A lone tryptophan sat on a β-strand of the target, a plasmid stabilization protein from unclassified Desulfobacteraceae (the sequence may represent one domain). It belonged to a site of strands, loops and short helical stretches, against which a nanobody (VHH) was varied. Binding effects were inferred from computed models of each complex, and neither structures nor outcomes were measured.

Target sequence: MRIEITKSAKKDLSDLEQTDRERILRAIFNFREHPETADIRKLKGKPVRWRLRVGVFRIIFEMNQEENIIYILSVRHRKEAYR

Starting nanobody: QVQLVESGGGSVQAGGSLRLSCVASGDIRDFPLFGWFRQAPGKEREGVAALIWLAGRTYYADSVKGRFTVSLDNAKNTVYLQMNSLKPEDTALYYCAAAKSLSSGVFDPEEYDYWGQGTQVTVSA

Modelled complex:
């Protein structure tokens, strides 16, 4: 499984304080290496998207099955995830 | 709603093999987590094998590691449990389960939202 961080998600990360950014990047790495410990959920709607929870943050991602790639689409604070 | 239907159970002598199938009524890939559980008479339901579909990762209870294999066939919308080198201690009602999310543990029954009715496996000495 490969993980690609999209331009939009990179912008989200750059807007965070350094400690939060590092925490989220570590969580993404840990998701790749130890998915059994991850807090994930399928989101309603189309296209099919997933949420990884990291403290107060929600990492939105999708899976490209043909390429075996997970694309990190956005990083939202818990309050903003309702938008 | 997703319905899960197990099949492939039966009676076999120790050392034998069985393959359990779990056919889902919905798209099985909509669930991040699948598990096989078993319950012997008078015992608690226990996790046997689990599959995290998004990561292609499999997990096994220590008692079955090396003997059992869980797999997914997307084309048939089916999860399998291949059971080799069966022992009398493997005798139990086997359940397939699916979860809409993953937050606690792959062998925690409360993690799973949908359950099959079970298929009986009996292993004689």
């Amino acid at each position: 499984m490969r993980i690609e961080i999209t331009k939009s998600a990179k912008k989200d990360l750059s807007d965070l304080e350094q400690t939060d950014r590092e925490r989220i990047l570590r969580a993404i790495f840990n998701f790749r290496e130890h998915p059994e410990t991850a807090d994930i959920r399928k989101l309603k709607g189309k296209p099919v998207r997933w949420r990884l929870r990291v403290g107060v943050f929600r990492i939105i991602f999708e899976m490209n099955q043909e390429e075996n790639i997970i694309y990190i689409l956005s990083v939202r604070h818990r309050k903003e995830a309702y938008r | 709603q997703v319905q899960l239907v197990e099949s492939g159970g039966g009676s076999v002598q120790a050392g034998g093999s069985l393959r359990l199938s779990c056919v889902a009524s919905g798209d099985i890939r909509d669930f991040p987590l699948f598990g096989w559980f078993r319950q012997a008479p008078g015992k608690e339901r226990e996790g046997v094998a689990a599959l995290i579909w998004l990561a292609g990762r499999t997990y096994y209870a220590d008692s079955v590691k090396g003997r059992f294999t869980v797999s997914l066939d997307n084309a048939k919308n089916t999860v399998y449990l291949q059971m080799n080198s069966l022992k009398p201690e493997d005798t139990a009602l086997y359940y397939c389960a699916a979860a809409k999310s993953l937050s606690s543990g792959v062998f925690d029954p409360e993690e799973y939202d949908y359950w099959g009715q079970g298929t009986q496996v009996t292993v004689s000495a």

Residues were numbered sequentially along each chain, without an antibody numbering scheme. In the starting model, nanobody CDR2 lay across the target's Pro35, Trp50, Phe61 and Met63, CDR1 reached target Lys42 and Gln65, and CDR3 ran alongside target Glu36 and Ile40. Each candidate was made from, and compared with, the best design so far, termed the template. All changes were in the nanobody.

## Candidate 1

Ser103→Gly left predicted binding essentially unchanged. This CDR3 serine had only grazed target Ala38 and Asp39, and glycine made similarly faint contact with target Glu36, Thr37 and Ala38. Nanobody Leu102 lost its packing against Glu36. The serine hydroxyl appeared to contribute little, and the starting design remained the template.

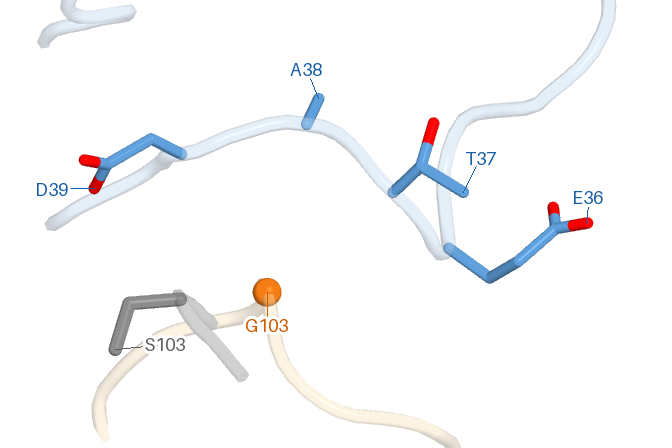
Ser103→Gly beside target Glu36, Thr37, Ala38 and Asp39, with the old side chain in gray, the new in orange and target residues in blue. These views use one predicted model apiece and draw its polar contacts as dashes; the discussion ignores those that don't recur across predictions.

## Candidate 2

Ser101→Tyr ranked worse and was dropped. The CDR3 serine had rested against target Arg41, whereas the tyrosine variant could not be placed reliably on the target. Aromatic rings can stack with arginine, but there may have been too little room for one here.

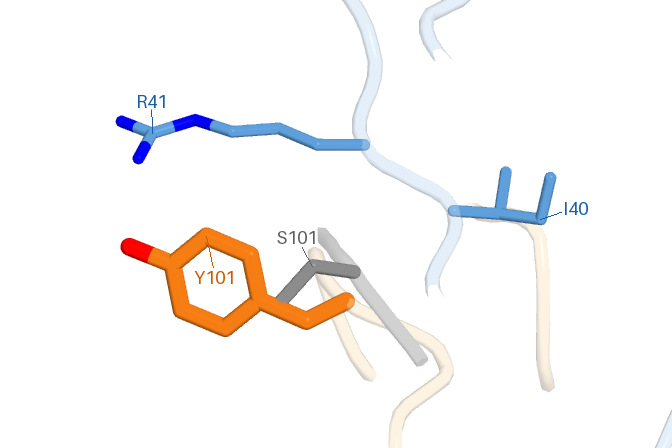
Ser101→Tyr with target Ile40 and Arg41.

## Candidate 3

Arg29→Ser was expected to be a weaker binder and was not kept. In CDR1, the arginine had lain against target Gln65 and hydrogen-bonded to it. The variant had no dependable modelled position, perhaps because serine was too short to reach that loop residue.

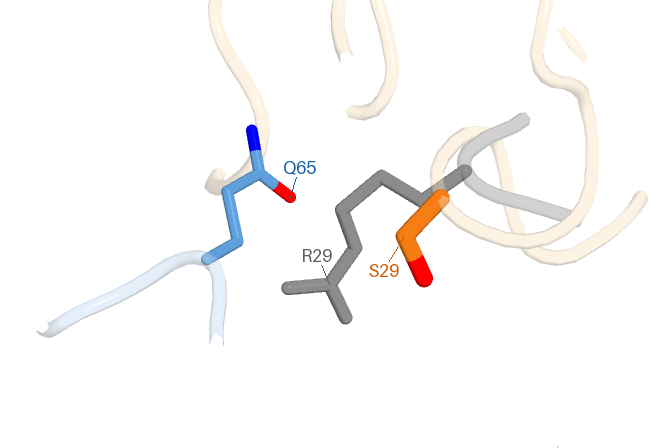
Arg29→Ser with target Gln65.

## Candidate 4

With Ile52→Thr, predicted affinity decreased sharply, and the template stood. The CDR2 isoleucine had covered target Pro35 and Glu36, and without it the complex became uncertain. Threonine retains the β-branch but is smaller and polar, so it probably made a poorer partner for the proline ring.

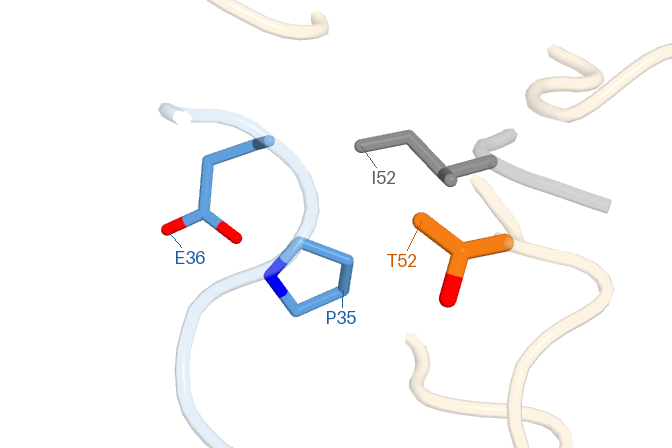
Ile52→Thr with target Pro35 and Glu36.

## Candidate 5

Asp30→Pro reduced predicted binding and was discarded. The CDR1 aspartate had lain against target Lys42 and formed a salt bridge with it. The variant gave no trustworthy arrangement. Proline removed the charge and restricted the backbone, and either effect could have been responsible.

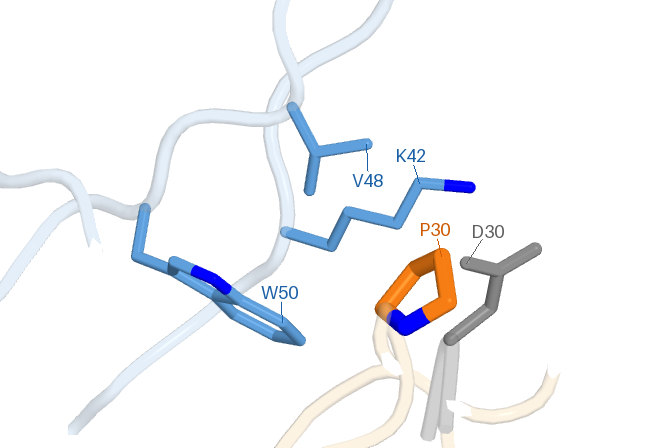
Asp30→Pro with target Lys42, Val48 and Trp50.

## Candidate 6

Arg29→Glu/Leu54→Pro ranked below the template, which was retained. Arg29 had engaged target Gln65, while Leu54 in CDR2 had sat against the hydrophobic patch of target Trp50, Phe61 and Met63. No convincing complex emerged. Charge reversal and the loss of a well-matched leucine were both plausible causes, and their effects could not be separated.

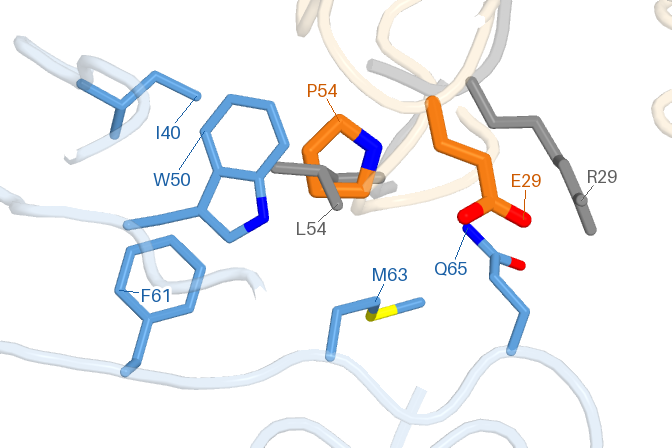
Arg29→Glu/Leu54→Pro with target Ile40, Trp50, Phe61, Met63 and Gln65.

## Candidate 7

Arg57→Lys/Ser101→Gly improved predicted binding and became the template. Arg57 in CDR2 had hydrogen-bonded to the backbone of target Arg32 and Glu33 and leaned on Pro35. Lysine gave up those bonds and lay against Glu33 and Pro35, keeping a positive charge near the acidic residue. Gly101 only brushed target Ile40 and Arg41, where serine had met Arg41 more closely. The contacts did not explain the gain, and neither change could be credited alone.

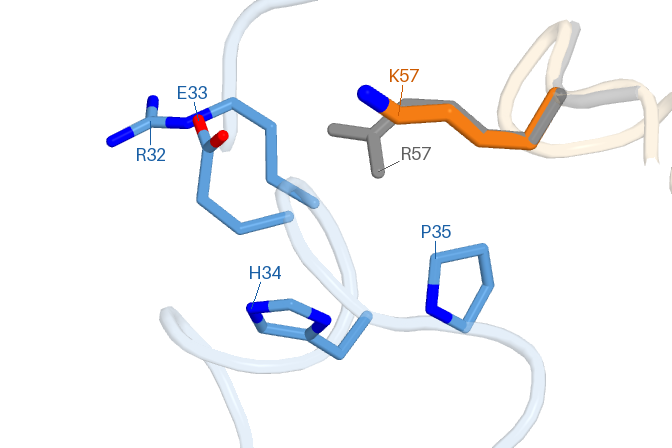
Arg57→Lys with target Arg32, Glu33, His34 and Pro35.

## Candidate 8

Lys57→Glu ranked far worse, so the lysine stayed. Its contacts with target Glu33 and Pro35 gave way to an unresolved interface. A carboxylate here would face both Glu33 and the backbone carbonyls of a helical turn, making repulsion a likely cause.

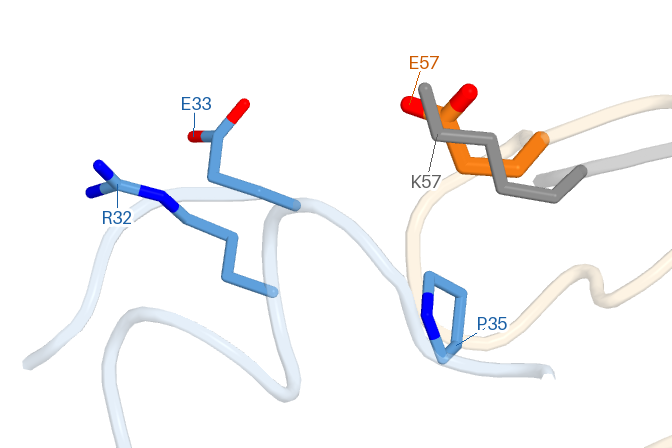
Lys57→Glu with target Arg32, Glu33 and Pro35.

## Candidate 9

Lys57→Met was expected to hurt binding severely and was set aside. Methionine offered a similarly long, flexible chain to target Glu33 and Pro35, yet the nanobody could not be positioned with confidence. Together with the glutamate result, this suggested that the position needed a positive charge as well as nonpolar contact.

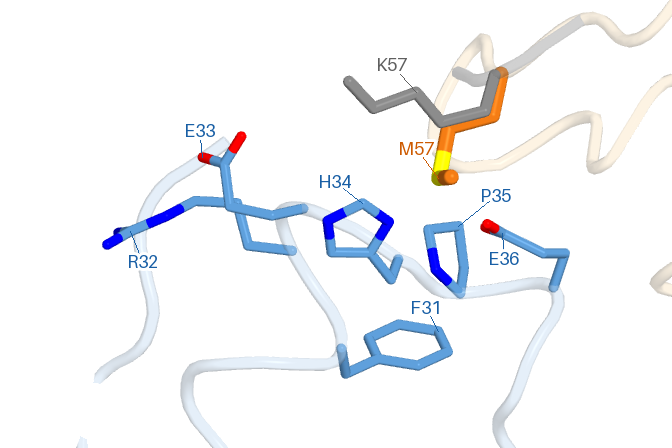
Lys57→Met, laid onto the template's pose, with target Phe31, Arg32, Glu33, His34, Pro35 and Glu36.

## Candidate 10

For Pro32→Lys/Ala55→Gly, predicted affinity fell steeply, and neither change was kept. Pro32 in CDR1 had nestled against target Ile40 and Trp50, and Ala55 in CDR2 against target Phe31 and Pro35. The variant's placement was unreliable. Lysine brought a long, charged chain to a hydrophobic spot and glycine removed a contacting methyl group, so either or both may have mattered.

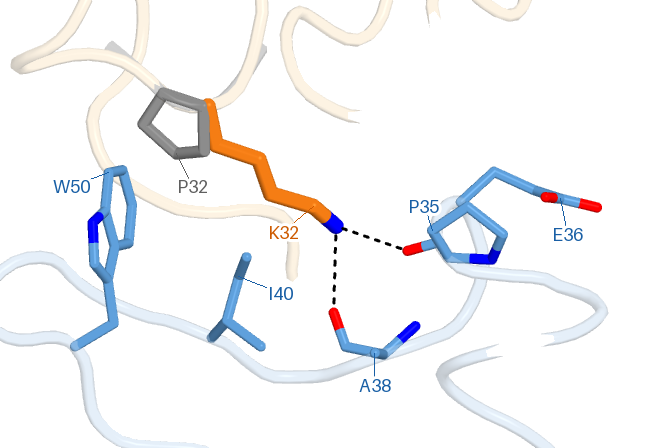
Pro32→Lys with target Pro35, Glu36, Ala38, Ile40 and Trp50.

## Candidate 11

Phe31→Glu/Lys57→Ala was expected to be a much weaker binder and was not adopted. The nanobody's Phe31, in CDR1, had only skimmed target Trp50, although it may have supported its own loop. Alanine removed the charged chain that had met target Glu33 and Pro35. No reliable complex was obtained, which agreed with the other losses of positive charge at position 57 but left the share of Phe31→Glu unknown.

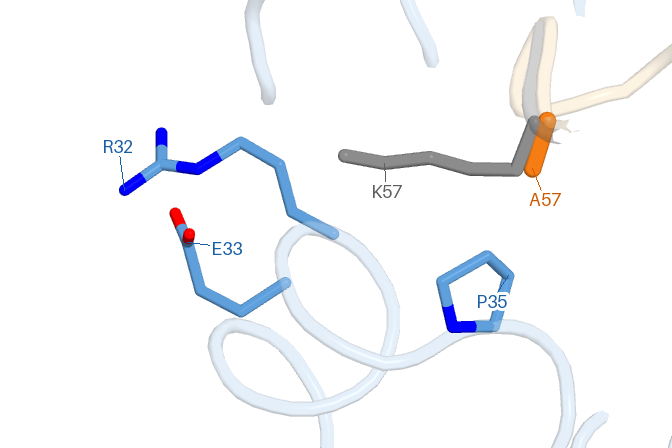
Lys57→Ala with target Arg32, Glu33 and Pro35.

## Candidate 12

Arg29→Trp greatly reduced predicted binding, and the template was unchanged. Arginine had still been hydrogen-bonded to target Gln65, whereas the tryptophan variant found no well-defined position. As serine had also fared poorly, the position seemed to suit a long, flexible hydrogen-bond donor better than a short side chain or a rigid ring.

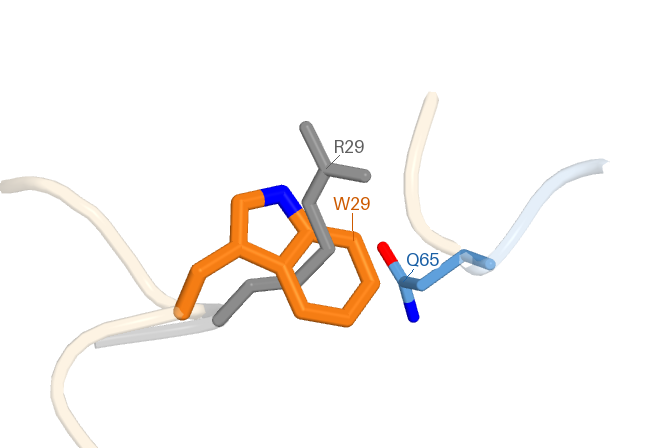
Arg29→Trp with target Gln65.

## Candidate 13

Leu102→Arg ranked far below the template and was dropped. This CDR3 leucine had contacted target Glu36 and Ile40, and its backbone had hydrogen-bonded to that of Ile40. The arginine complex was too uncertain to interpret. Although Glu36 offered an opposite charge, a compact nonpolar side chain probably fitted better beside Ile40 and helped hold the backbones together.

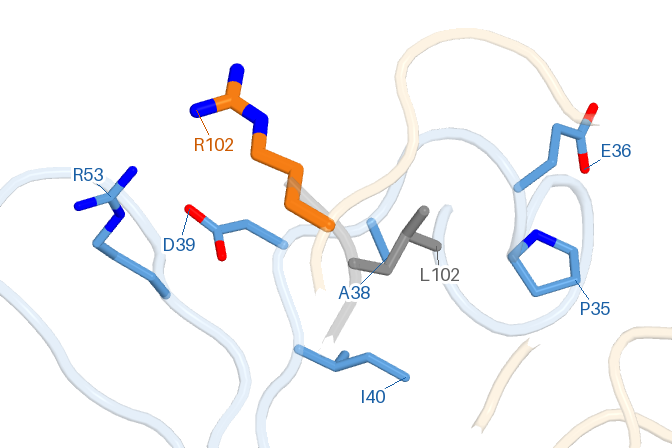
Leu102→Arg with target Pro35, Glu36, Ala38, Asp39, Ile40 and Arg53.

## Candidate 14

Val106→Asn caused a large decrease in predicted affinity and was not carried forward. The CDR3 valine had rested against target Glu36, and the variant gave no dependable model. That one contact hardly explained so large a loss, and the valine may also have helped shape the loop.

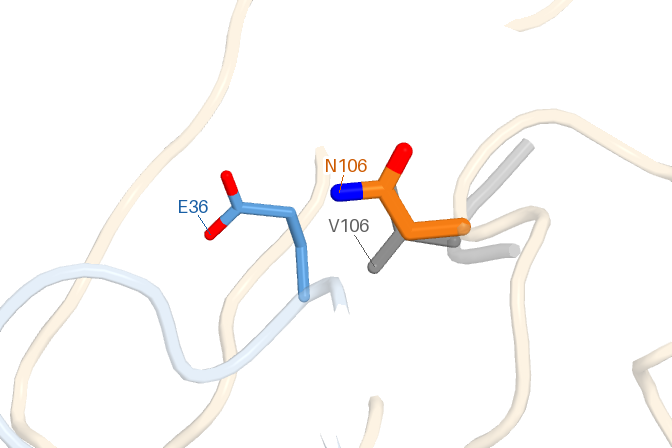
Val106→Asn with target Glu36.

## Candidate 15

Pro32→Ala was expected to help binding and became the new template. Alanine preserved the proline's contacts with target Ile40 and Trp50. Elsewhere, nanobody Lys100 came to lie against target Lys42, while nanobody Lys57 lost contact with target Glu33. Removing the ring may have let CDR1 settle while keeping a small nonpolar group beside the tryptophan.

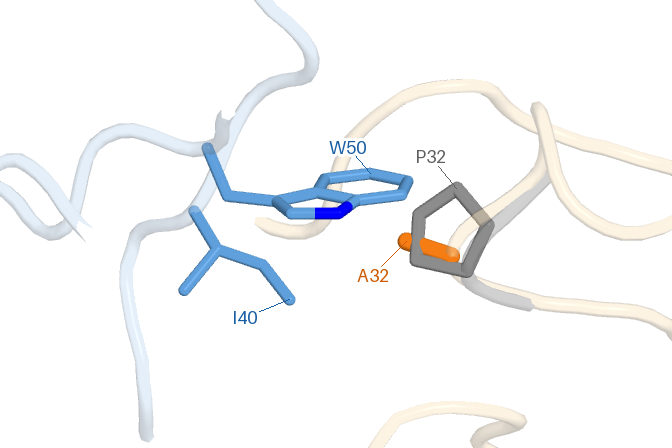
Pro32→Ala with target Ile40 and Trp50.

## Candidate 16

Lys100→Glu ranked about level with the template, which was kept. Both residues at this CDR3 position lay against target Lys42 and formed a backbone-to-backbone hydrogen bond with it. Glutamate added a salt bridge to Lys42, but nanobody Trp53 lost contact with target Trp50, and nanobody Leu54 with target Phe31. The new ion pair may have been worth little, or may have been offset by the lost hydrophobic contacts.

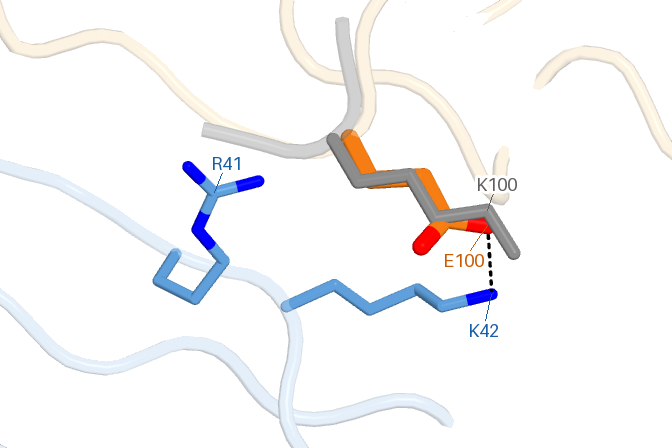
Lys100→Glu with target Arg41 and Lys42.

## Candidate 17

Pro109→Leu increased predicted affinity and was adopted as the template. Neither residue at this CDR3 position touched the target consistently, although nanobody Arg29 regained packing against target Gln65. The effect was presumably indirect, perhaps through the conformation of CDR3, and the contacts did not establish a mechanism.

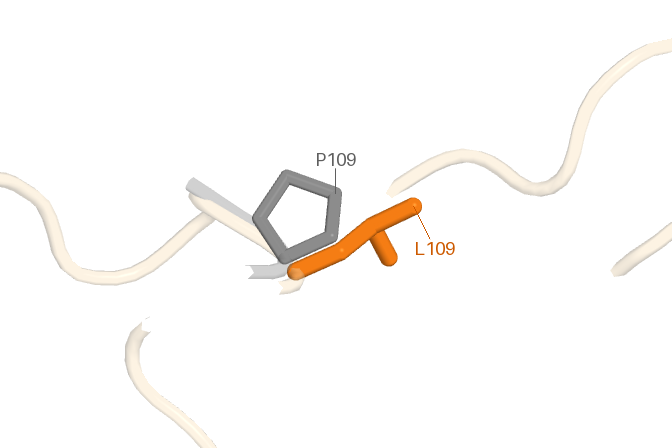
Pro109→Leu, with no target residue near enough to be drawn.

## Candidate 18

Ala55→Val reduced predicted binding and was not kept. Like alanine, valine met target Phe31 and Pro35. Nanobody Leu102 gained packing against target Ile40, but nanobody Leu54 lost its contact with target Met63. The branched side chain may have nudged the tip of CDR2 away from the hydrophobic patch.

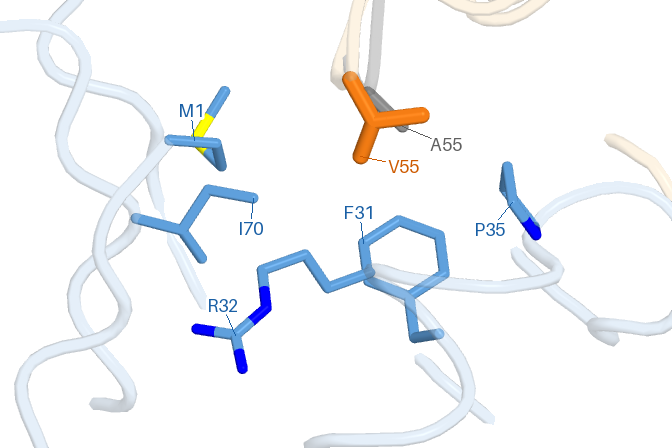
Ala55→Val with target Met1, Phe31, Arg32, Pro35 and Ile70.

## The resulting design

Candidate 17 was the best overall, carrying Pro32→Ala/Arg57→Lys/Ser101→Gly/Pro109→Leu. It ranked far better than the starting nanobody, although its predicted interface was only moderately confident.

Final nanobody: QVQLVESGGGSVQAGGSLRLSCVASGDIRDFALFGWFRQAPGKEREGVAALIWLAGKTYYADSVKGRFTVSLDNAKNTVYLQMNSLKPEDTALYYCAAAKGLSSGVFDLEEYDYWGQGTQVTVSA

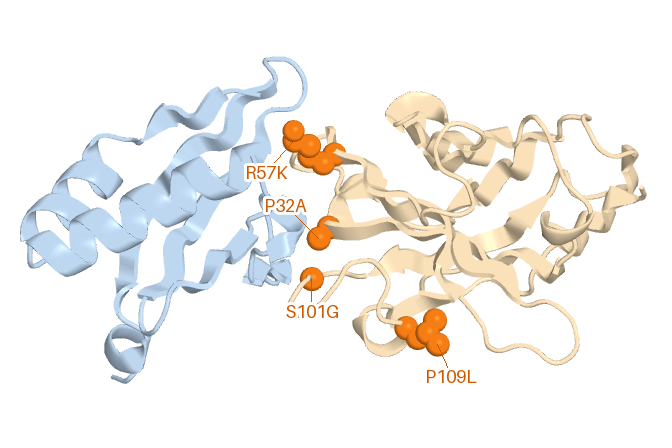
The whole final complex, with the target in pale blue, the nanobody in pale orange and the side chains that differ from the start as orange spheres.

## What the target wants from a binder

The predictions favored hydrophobic coverage of the target's Trp50 and its surroundings. In the final model, nanobody Leu54 met target Phe31, Trp50, Phe61 and Met63, with nanobody Trp53 beside it contacting Trp50, Met63 and Gln65, though neither position was varied alone. Small nonpolar side chains were preferred at the flanks: Ala32 against target Ile40 and Trp50, and Ala55 against target Phe31 and Pro35.

Around target Pro35 and Glu36, the models favored aliphatic residues at nanobody Ile52, Leu102 and Val106, while the untested Tyr59 hydrogen-bonded to Glu36. They also favored a positive charge at nanobody position 57, near target Glu33, arginine at 29 beside target Gln65, and aspartate over proline at 30 beside target Lys42. Nanobody residues 100 and 102 made backbone hydrogen bonds to target Lys42 and Ile40, respectively, and either charge was tolerated at 100. Away from the interface, leucine was preferred to proline at 109.

The predictions argued against polar or charged replacements at 52, 102 and 106, loss of the positive charge at 57, serine or tryptophan at 29, and added bulk at 55 or 101.